Engineer: Which surface of the target, the ribonuclease VapC from Bdellovibrio sp., does this 78-residue minibinder cover?

Analyst: A mostly helical face, with hydrophobic side chains and small alanines bordered by charged and polar groups. All structures and binding outcomes here come from computation, not measurement.

Engineer: The target sequence is: MVVDSSVWIELLSGGPLQSRCQTAIQRQTLRVPTLVLFEVYRKLKGKISEDMAMEAVAALSRYEVLDLTREVAMLAGDFSLEYQLGMADAMVLAHARHLNDVLLTLDNDFRSLPGAVLISP

The starting binder, our first incumbent, is: NIIEKAKKAKNLKEAIDIIIKYFKEGGFGKDAKIGVRVAIFLYRFFPDLSFEEIVESAIDAVDFLREYRRRRERRRRR

This is the structural model for those sequences.
């Protein structure tokens, strides 16, 4: 399961979908793209502190961290055009597709896309 | 070794004590605080993790952050 930054941020902020996010990731093999680490780090550093941002990235790095490879980058380019996704969304979807895995996300832009599991109200 | 001790931990306090002792004995006692914070985060948000996995992950997290800080310090020097 590739986990999008929206899921991690919901877990960390205690948002209204926190319990559903927690249930969705239980007993799963979790994978974290470096782009997701970027988004979590930037959000926490900007809103809370550098210490919290560093600690969160270090904790999430216990999971399989996915580097953006040439093959995934090209697949992300195809998805950006096909699904009209922004660069970040296309990259995380491409990571999941490249591994024949699912993308877990709270982002409505993924609604009805193949390989995305959307958590919504 | 630390892995064998972590297998015997029965609660979060025992896991935290193992982490603190590990860093103090290694001469990095100031970094134990980071390991403790990571262990609490993992315990709170990842209920399926064993205390062995929490201890291992906390140690790995501190090692990563120490290396990251060391590299940033070198970039500040000429």
């Amino acid at each position: 399961m590739v986990v999008d930054s929206s899921v991690w941020i919901e877990l960390l902020s205690g948002g209204p979908l926190q319990s559903r996010c927690q249930t969705a990731i239980q007993r799963q093999t979790l994978r974290v793209p470096t782009l997701v680490l970027f988004e979590v780090y930037r959000k926490l550093k900007g809103k809370i502190s550098e210490d919290m941002a560093m600690e969160a990235v270090a904790a999430l790095s216990r999971y399989e961290v996915l580097d953006l490879t040439r093959e995934v980058a090209m697949l992300a380019g195809d998805f950006s055009l096909e699904y009209q996704l922004g660069m970040a969304d296309a990259m995380v979807l491409a990571h999941a597709r490249h591994l024949n895995d699912v993308l877990l996300t709270l982002d409505n832009d993924f609604r009805s896309l193949p390989g995305a599991v959307l958590i919504s109200p | 070794n630390i892995i064998e001790k972590a297998k015997k931990a029965k609660n979060l306090k025992e896991a935290i004590d193992i982490i603190i002792k590990y860093f103090k004995e290694g001469g990095f006692g100031k970094d134990a605080k980071i390991g403790v914070r990571v262990a609490i985060f993992l315990y709170r948000f990842f209920p399926d993790l064993s205390f062995e996995e929490i201890v291992e992950s906390a140690i790995d997290a501190v090692d990563f952050l120490r290396e990251y800080r060391r590299r940033r310090e070198r970039r500040r020097r000429r």

The first round is R37H+F45H+A61R. Binder R37 forms a salt bridge with target E55, while F45 and A61 rest on target L12 and A58. Does binding improve?

Analyst: No, predicted binding declines sharply, and no reliable complex emerges. Losing the salt bridge or crowding A58 could be responsible, but the three changes cannot be separated.

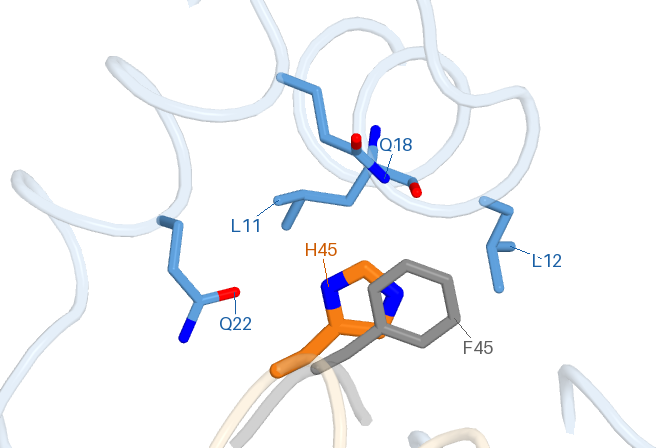
F45H near target L11, L12, Q18 and Q22, with the old side chain gray, the new one orange and target residues blue. These views use one predicted model apiece and draw its polar contacts as dashes; the discussion ignores those that don't recur across predictions.

Engineer: Binder E53 only grazes target R62. Is E53K an upgrade over the incumbent?

Analyst: No, it is a large predicted downgrade, leaving the binder's placement uncertain. Lysine probably brings a repelling positive charge near R62, so even a marginal contact can matter.

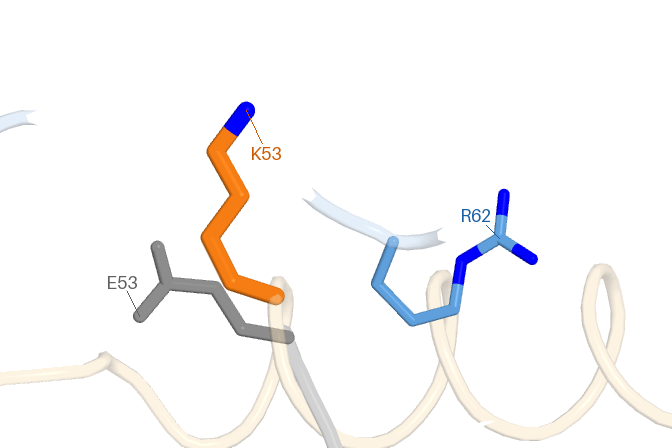
E53K beside target R62.

Engineer: Next is F45E+D48E+L49E. Binder F45 touches target L12, D48 makes a salt bridge and backbone hydrogen bond with target R27, and L49 leans on target R62. Does affinity improve?

Analyst: No, predicted affinity drops steeply, with no dependable binding arrangement. Turning two hydrophobic contacts into charges that prefer water is a plausible cause.

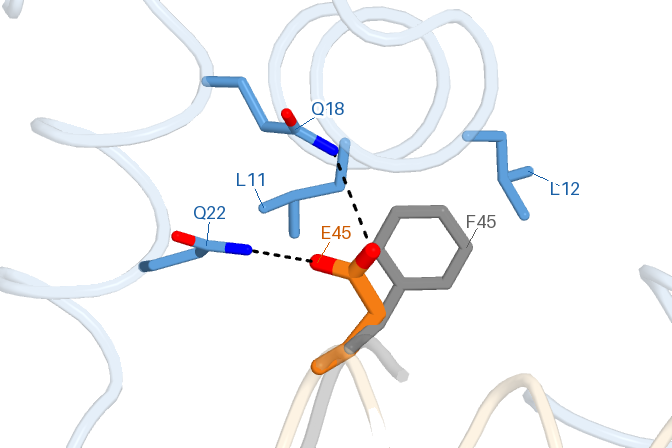
F45E with target L11, L12, Q18 and Q22.

Engineer: In R37K+F46I+S57Y, binder R37 pairs with target E55, F46 nestles among target W8, I25 and Y63, and S57 hydrogen-bonds to target R62. Is binding better?

Analyst: No, modelled binding declines greatly, and the complex is unresolved. Isoleucine may underfill the phenylalanine's site, or tyrosine may be too bulky beside R62.

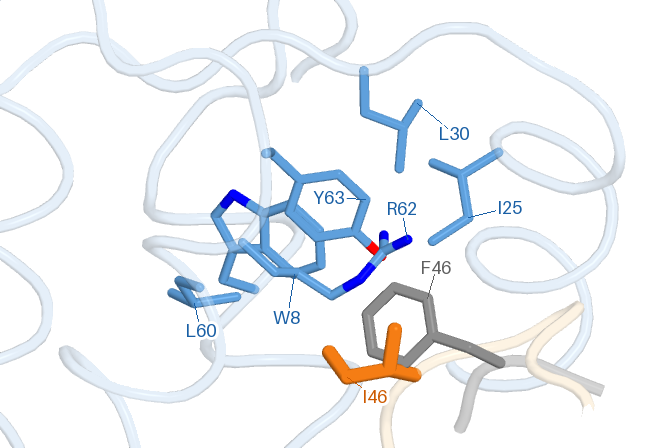
F46I among target W8, I25, L30, L60, R62 and Y63.

Engineer: Binder A61 sits against target A58. Is A61E an upgrade?

Analyst: No, it is a severe predicted downgrade, without a trustworthy fit. Two facing alanines suggest close helix packing, with little room for glutamate or the earlier arginine.

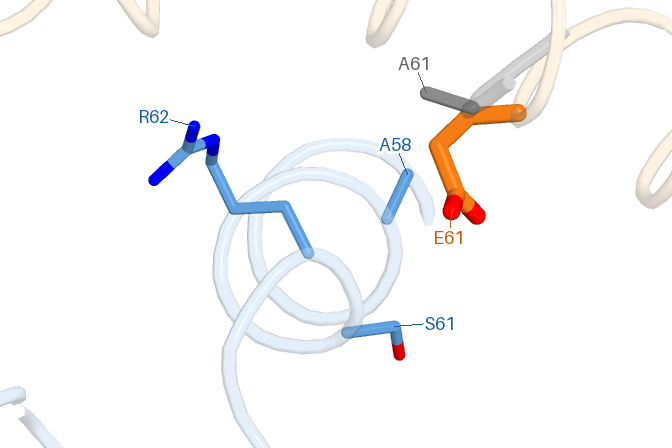
A61E near target A58, S61 and R62.

Engineer: What about affinity with S57H+Y68R+R71E? Binder S57 hydrogen-bonds to target R62, Y68 covers target M54, and R71 has no consistent partner.

Analyst: Expected affinity falls a long way, and the binder finds no convincing position. Histidine may crowd R62, and arginine may cover the methionine less well than an aromatic ring.

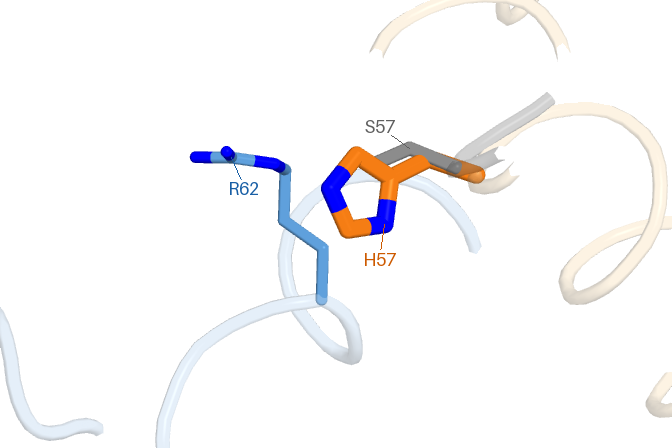
S57H beside target R62.

Engineer: Now V38I+L42Y. Binder V38 touches target A59, and L42 touches target R62. Does binding improve on the incumbent?

Analyst: Yes, predicted binding improves greatly, making this the new incumbent. Binder Y42 hydrogen-bonds to the backbone of A59 and lies against A59 and R62, whereas I38 only brushes target E55 and A59. Binder F45 gains target Q18, F46 gains target L30, and E53 forms a salt bridge with R62, although R37 loses its packing against E55. Tyrosine's combination of ring and hydroxyl probably helps, but neither change is tested alone.

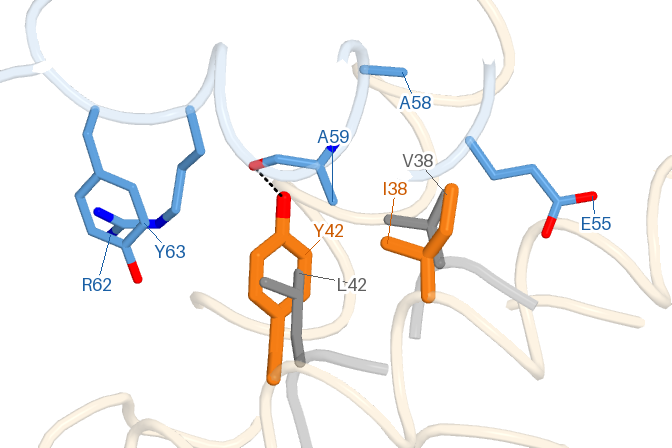
L42Y and V38I with target E55, A58, A59, R62 and Y63.

Engineer: Take F41P+P47L+L49T. Binder F41 contacts target L12 and A59, P47 contacts target Q26, and L49 contacts target R62. Is it an upgrade?

Analyst: No, it is a major predicted downgrade, with no credible docked structure. Proline may disrupt the binder's third helix, while the other changes may loosen the following loop.

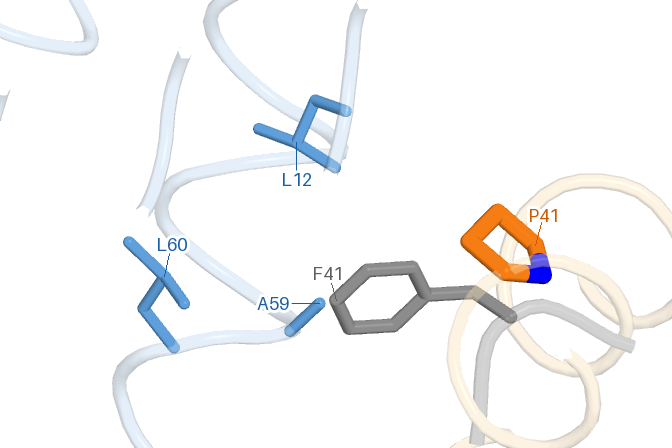
F41P near target L12, A59 and L60.

Engineer: Binder S57 touches and hydrogen-bonds to target R62. Does S57D raise affinity?

Analyst: No, predicted affinity drops. D57 forms a salt bridge with R62, but binder D48 stops packing against target R27. Aspartate costs more to strip of water, so a small neutral hydroxyl may suit this spot better.

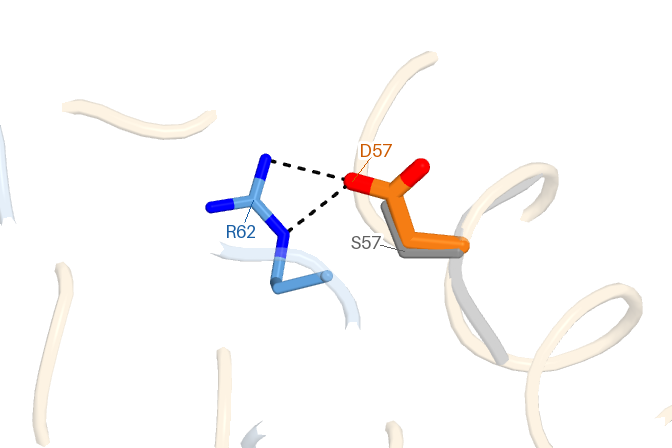
S57D beside target R62.

Engineer: Next, Y42V+P47T+Y68L. Binder Y42 holds the backbone of target A59 and leans on R62, P47 meets target Q26, and Y68 covers target M54. Does binding improve?

Analyst: No, computed binding declines heavily, and no well-defined complex remains. Valine cannot supply tyrosine's hydrogen bond, though the other changes may contribute too.

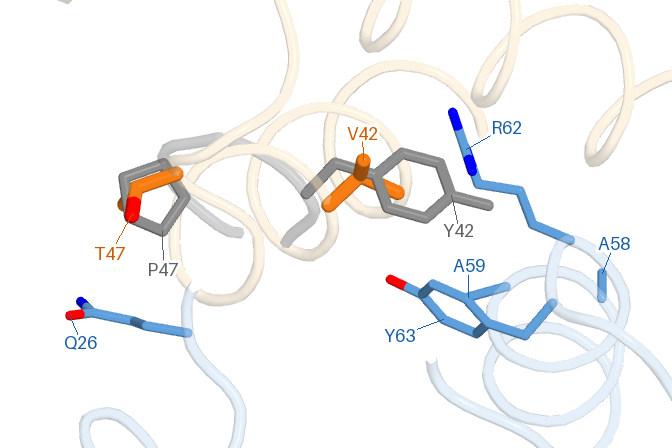
Y42V and P47T with target Q26, A58, A59, R62 and Y63.

Engineer: Binder R37 pairs with target E55, and R69 pairs with target D51 while touching M54. Is R37A+R69Y an upgrade?

Analyst: No, it is a big predicted downgrade, and the binding geometry is uncertain. Neither replacement can form a salt bridge, which likely leaves this acidic stretch poorly matched.

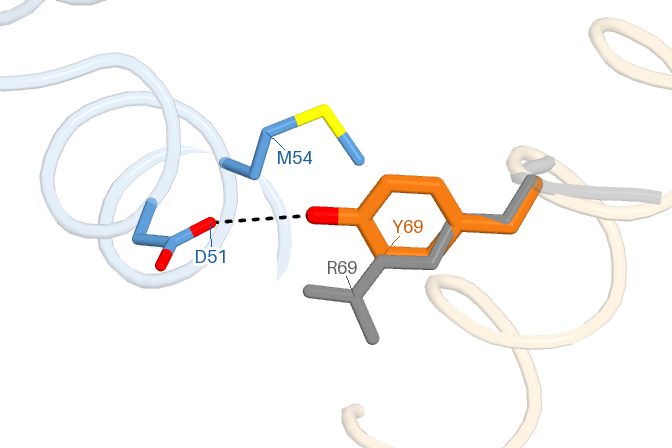
R69Y near target D51 and M54.

Engineer: Binder I34 rests against target E55. Does I34S improve affinity?

Analyst: Yes, predicted affinity improves, and the change is carried forward. S34 keeps the contact and adds a hydrogen bond to E55, while binder I38 now packs against that glutamate too. A hydroxyl probably suits the carboxylate better than a hydrocarbon does.

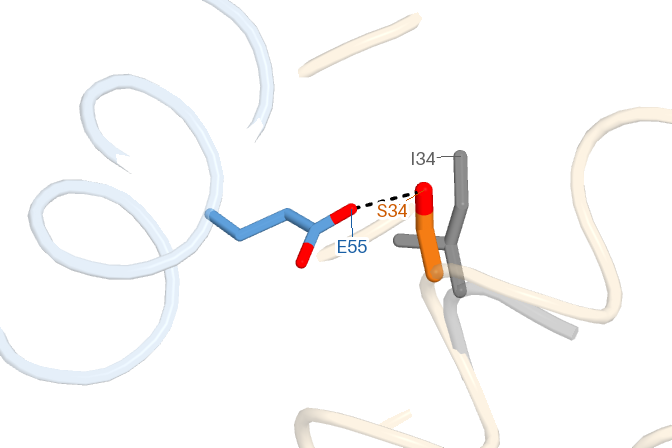
I34S beside target E55.

Engineer: Consider F64G+L65Y. Binder F64 lies on target A58, and L65 spans target M54, E55 and A58. Is binding better than the incumbent's?

Analyst: No, predicted binding declines markedly. G64 has no lasting contact, and Y65 hydrogen-bonds to target D51 but keeps only M54 of its old partners. Binder R72 gains a hydrogen bond to target Y41, yet approaches the like-charged target K45. The new hydrogen bonds apparently cannot repay the lost cover over A58.

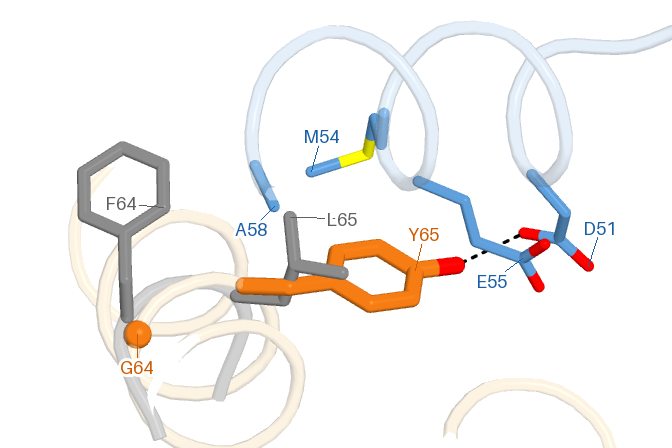
L65Y and F64G with target D51, M54, E55 and A58.

Engineer: Is R37K+L65Q an upgrade? Binder R37 bridges to target E55, and L65 touches target M54, E55 and A58.

Analyst: No, it is a large modelled downgrade. Yet K37 keeps the bridge, Q65 keeps all three neighbours, and binder F64 gains target V57. The contacts explain little here, though burying a polar amide may be costly, and binder R72 again nears target K45.

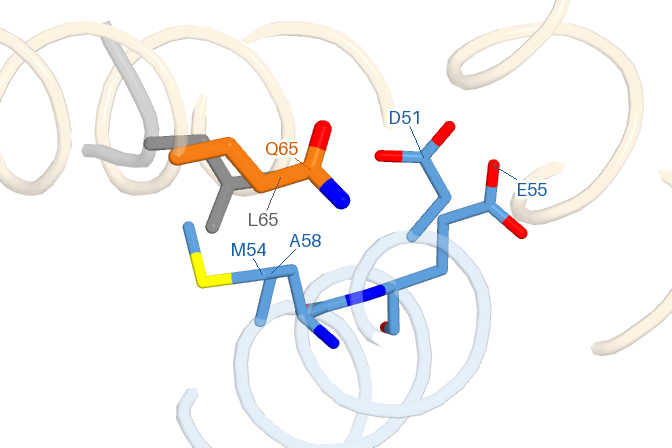
L65Q with target D51, M54, E55 and A58.

Engineer: In R44N+D48A+L65F, binder R44 hydrogen-bonds through its backbone to target Q22, D48 touches target R27, and L65 spans target M54, E55 and A58. Does affinity improve?

Analyst: No, expected affinity drops sharply. N44 preserves the backbone bond, but A48 loses contact, F65 misses A58, and binder R72 sits near target K45. Leucine may fit better than a rigid ring, though every change at binder position 65 comes with others.

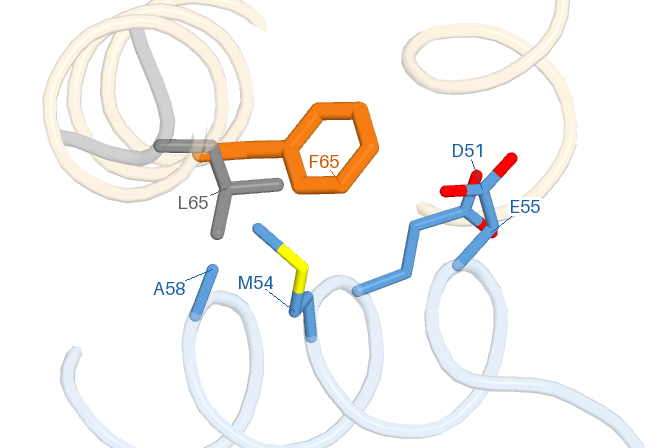
L65F with target D51, M54, E55 and A58.

Engineer: Now Y42M+R78Q. Binder Y42 bonds to the backbone of target A59 and packs against A59 and R62, while R78 has no regular partner. Does binding improve?

Analyst: No, predicted binding declines. M42 keeps only the A59 packing, and Q78 stays unengaged. Binder R37 and I38 gain packing on target E55 and A59, respectively, but F41 trades A59 for target M52, and F45 leaves target Q18 and Q22. The missing tyrosine is the likelier cause.

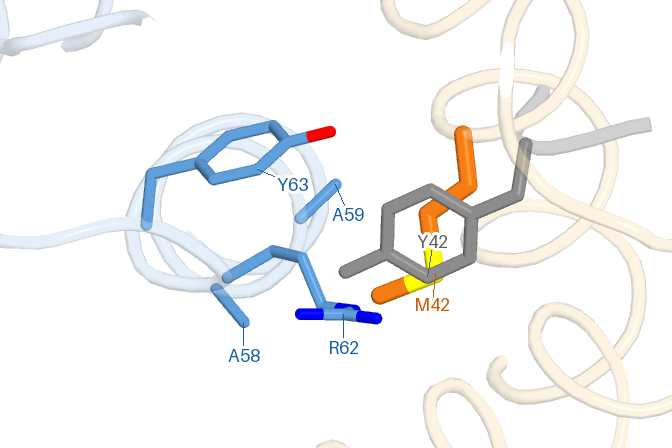
Y42M with target A58, A59, R62 and Y63.

Engineer: Is Y42I+L49P an upgrade? Binder Y42 engages target A59 and R62, and L49 also leans on R62.

Analyst: No, it is a steep predicted downgrade. I42 touches only R62, and P49 loses contact. Binder R37 gains packing on target E55, but F45 slides from target Q18 and Q22 to L12, and F46 loses target I25. Removing the hydrogen bond while altering the loop probably unseats this region.

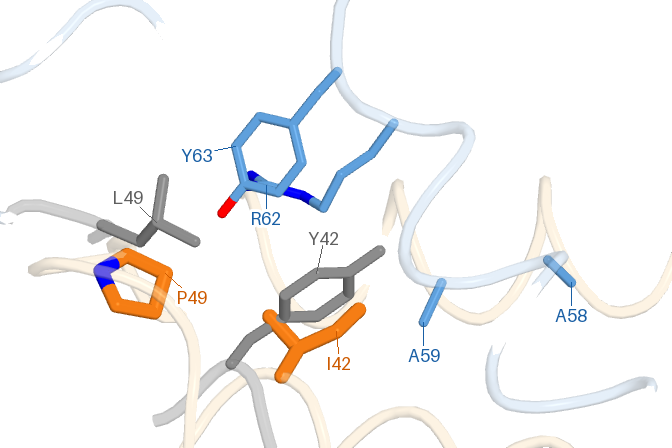
Y42I and L49P with target A58, A59, R62 and Y63.

Engineer: Take F41M+R44K+F45H. Binder F41 touches target L12 and A59, R44's backbone bonds to target Q22, and F45 touches target L11, Q18 and Q22. Does affinity improve?

Analyst: Yes, predicted affinity improves, and all three changes are kept. M41 fits against target L12, M52 and A56, and K44 retains the backbone bond. H45 packs against L11 and L12 and hydrogen-bonds to L11's backbone. Binder P47 and D48 gain target Q22 and Q26, respectively, while S34 loses packing on target E55 and F46 loses target L30. A flexible methionine and a hydrogen-bonding ring may fit better, though no change earns sole credit. F45H also appears in the first round, so its effect likely depends on the accompanying residues.

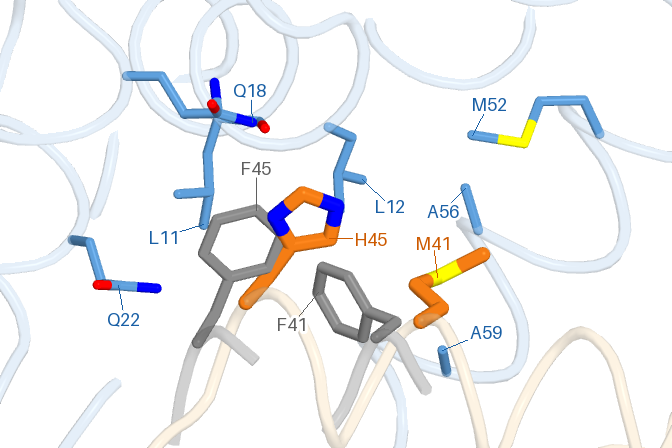
F45H and F41M with target L11, L12, Q18, Q22, M52, A56 and A59.

Engineer: Which design comes out best overall?

Analyst: This one, carrying I34S+V38I+F41M+L42Y+R44K+F45H. It has a confidently modelled interface and far better predicted binding than the start. Its sequence is: NIIEKAKKAKNLKEAIDIIIKYFKEGGFGKDAKSGVRIAIMYYKHFPDLSFEEIVESAIDAVDFLREYRRRRERRRRR

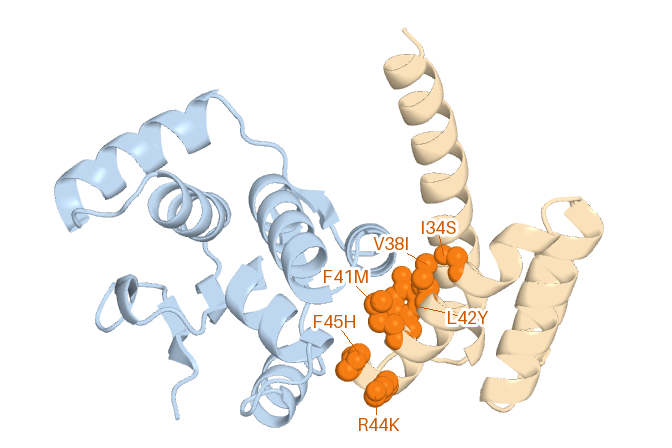
The whole final complex, with the target pale blue, the binder pale orange and side chains that differ from the start as orange spheres.

Engineer: So what does this target want from a binder?

Analyst: The predictions favor close hydrophobic packing with well-placed hydrogen bonds. Binder Y42 reaches the backbone of target A59, and H45 reaches that of target L11. Binder M41 covers target L12, M52 and A56, while aromatic F46 sits among target W8, L11, I25 and Y63. Over target M54 and A58, the preferred binder residues are a small A61, a leucine at 65, and rings at 64 and 68.

Around that core, they favor binder R37, R69 and R72 opposite target E55, D51 and E50, with the S34 hydroxyl also meeting E55. Target R62 is best served by acidic E53, small neutral S57 and hydrophobic L49 on the binder.

They disfavor a positive charge at binder position 53, a large charged side chain at 61, aspartate at 57, and combinations that remove Y42 or strip the hydrophobic cover. The preferences at 34, 53, 57 and 61 rest on single changes, while the others are inferred from contacts and combined changes.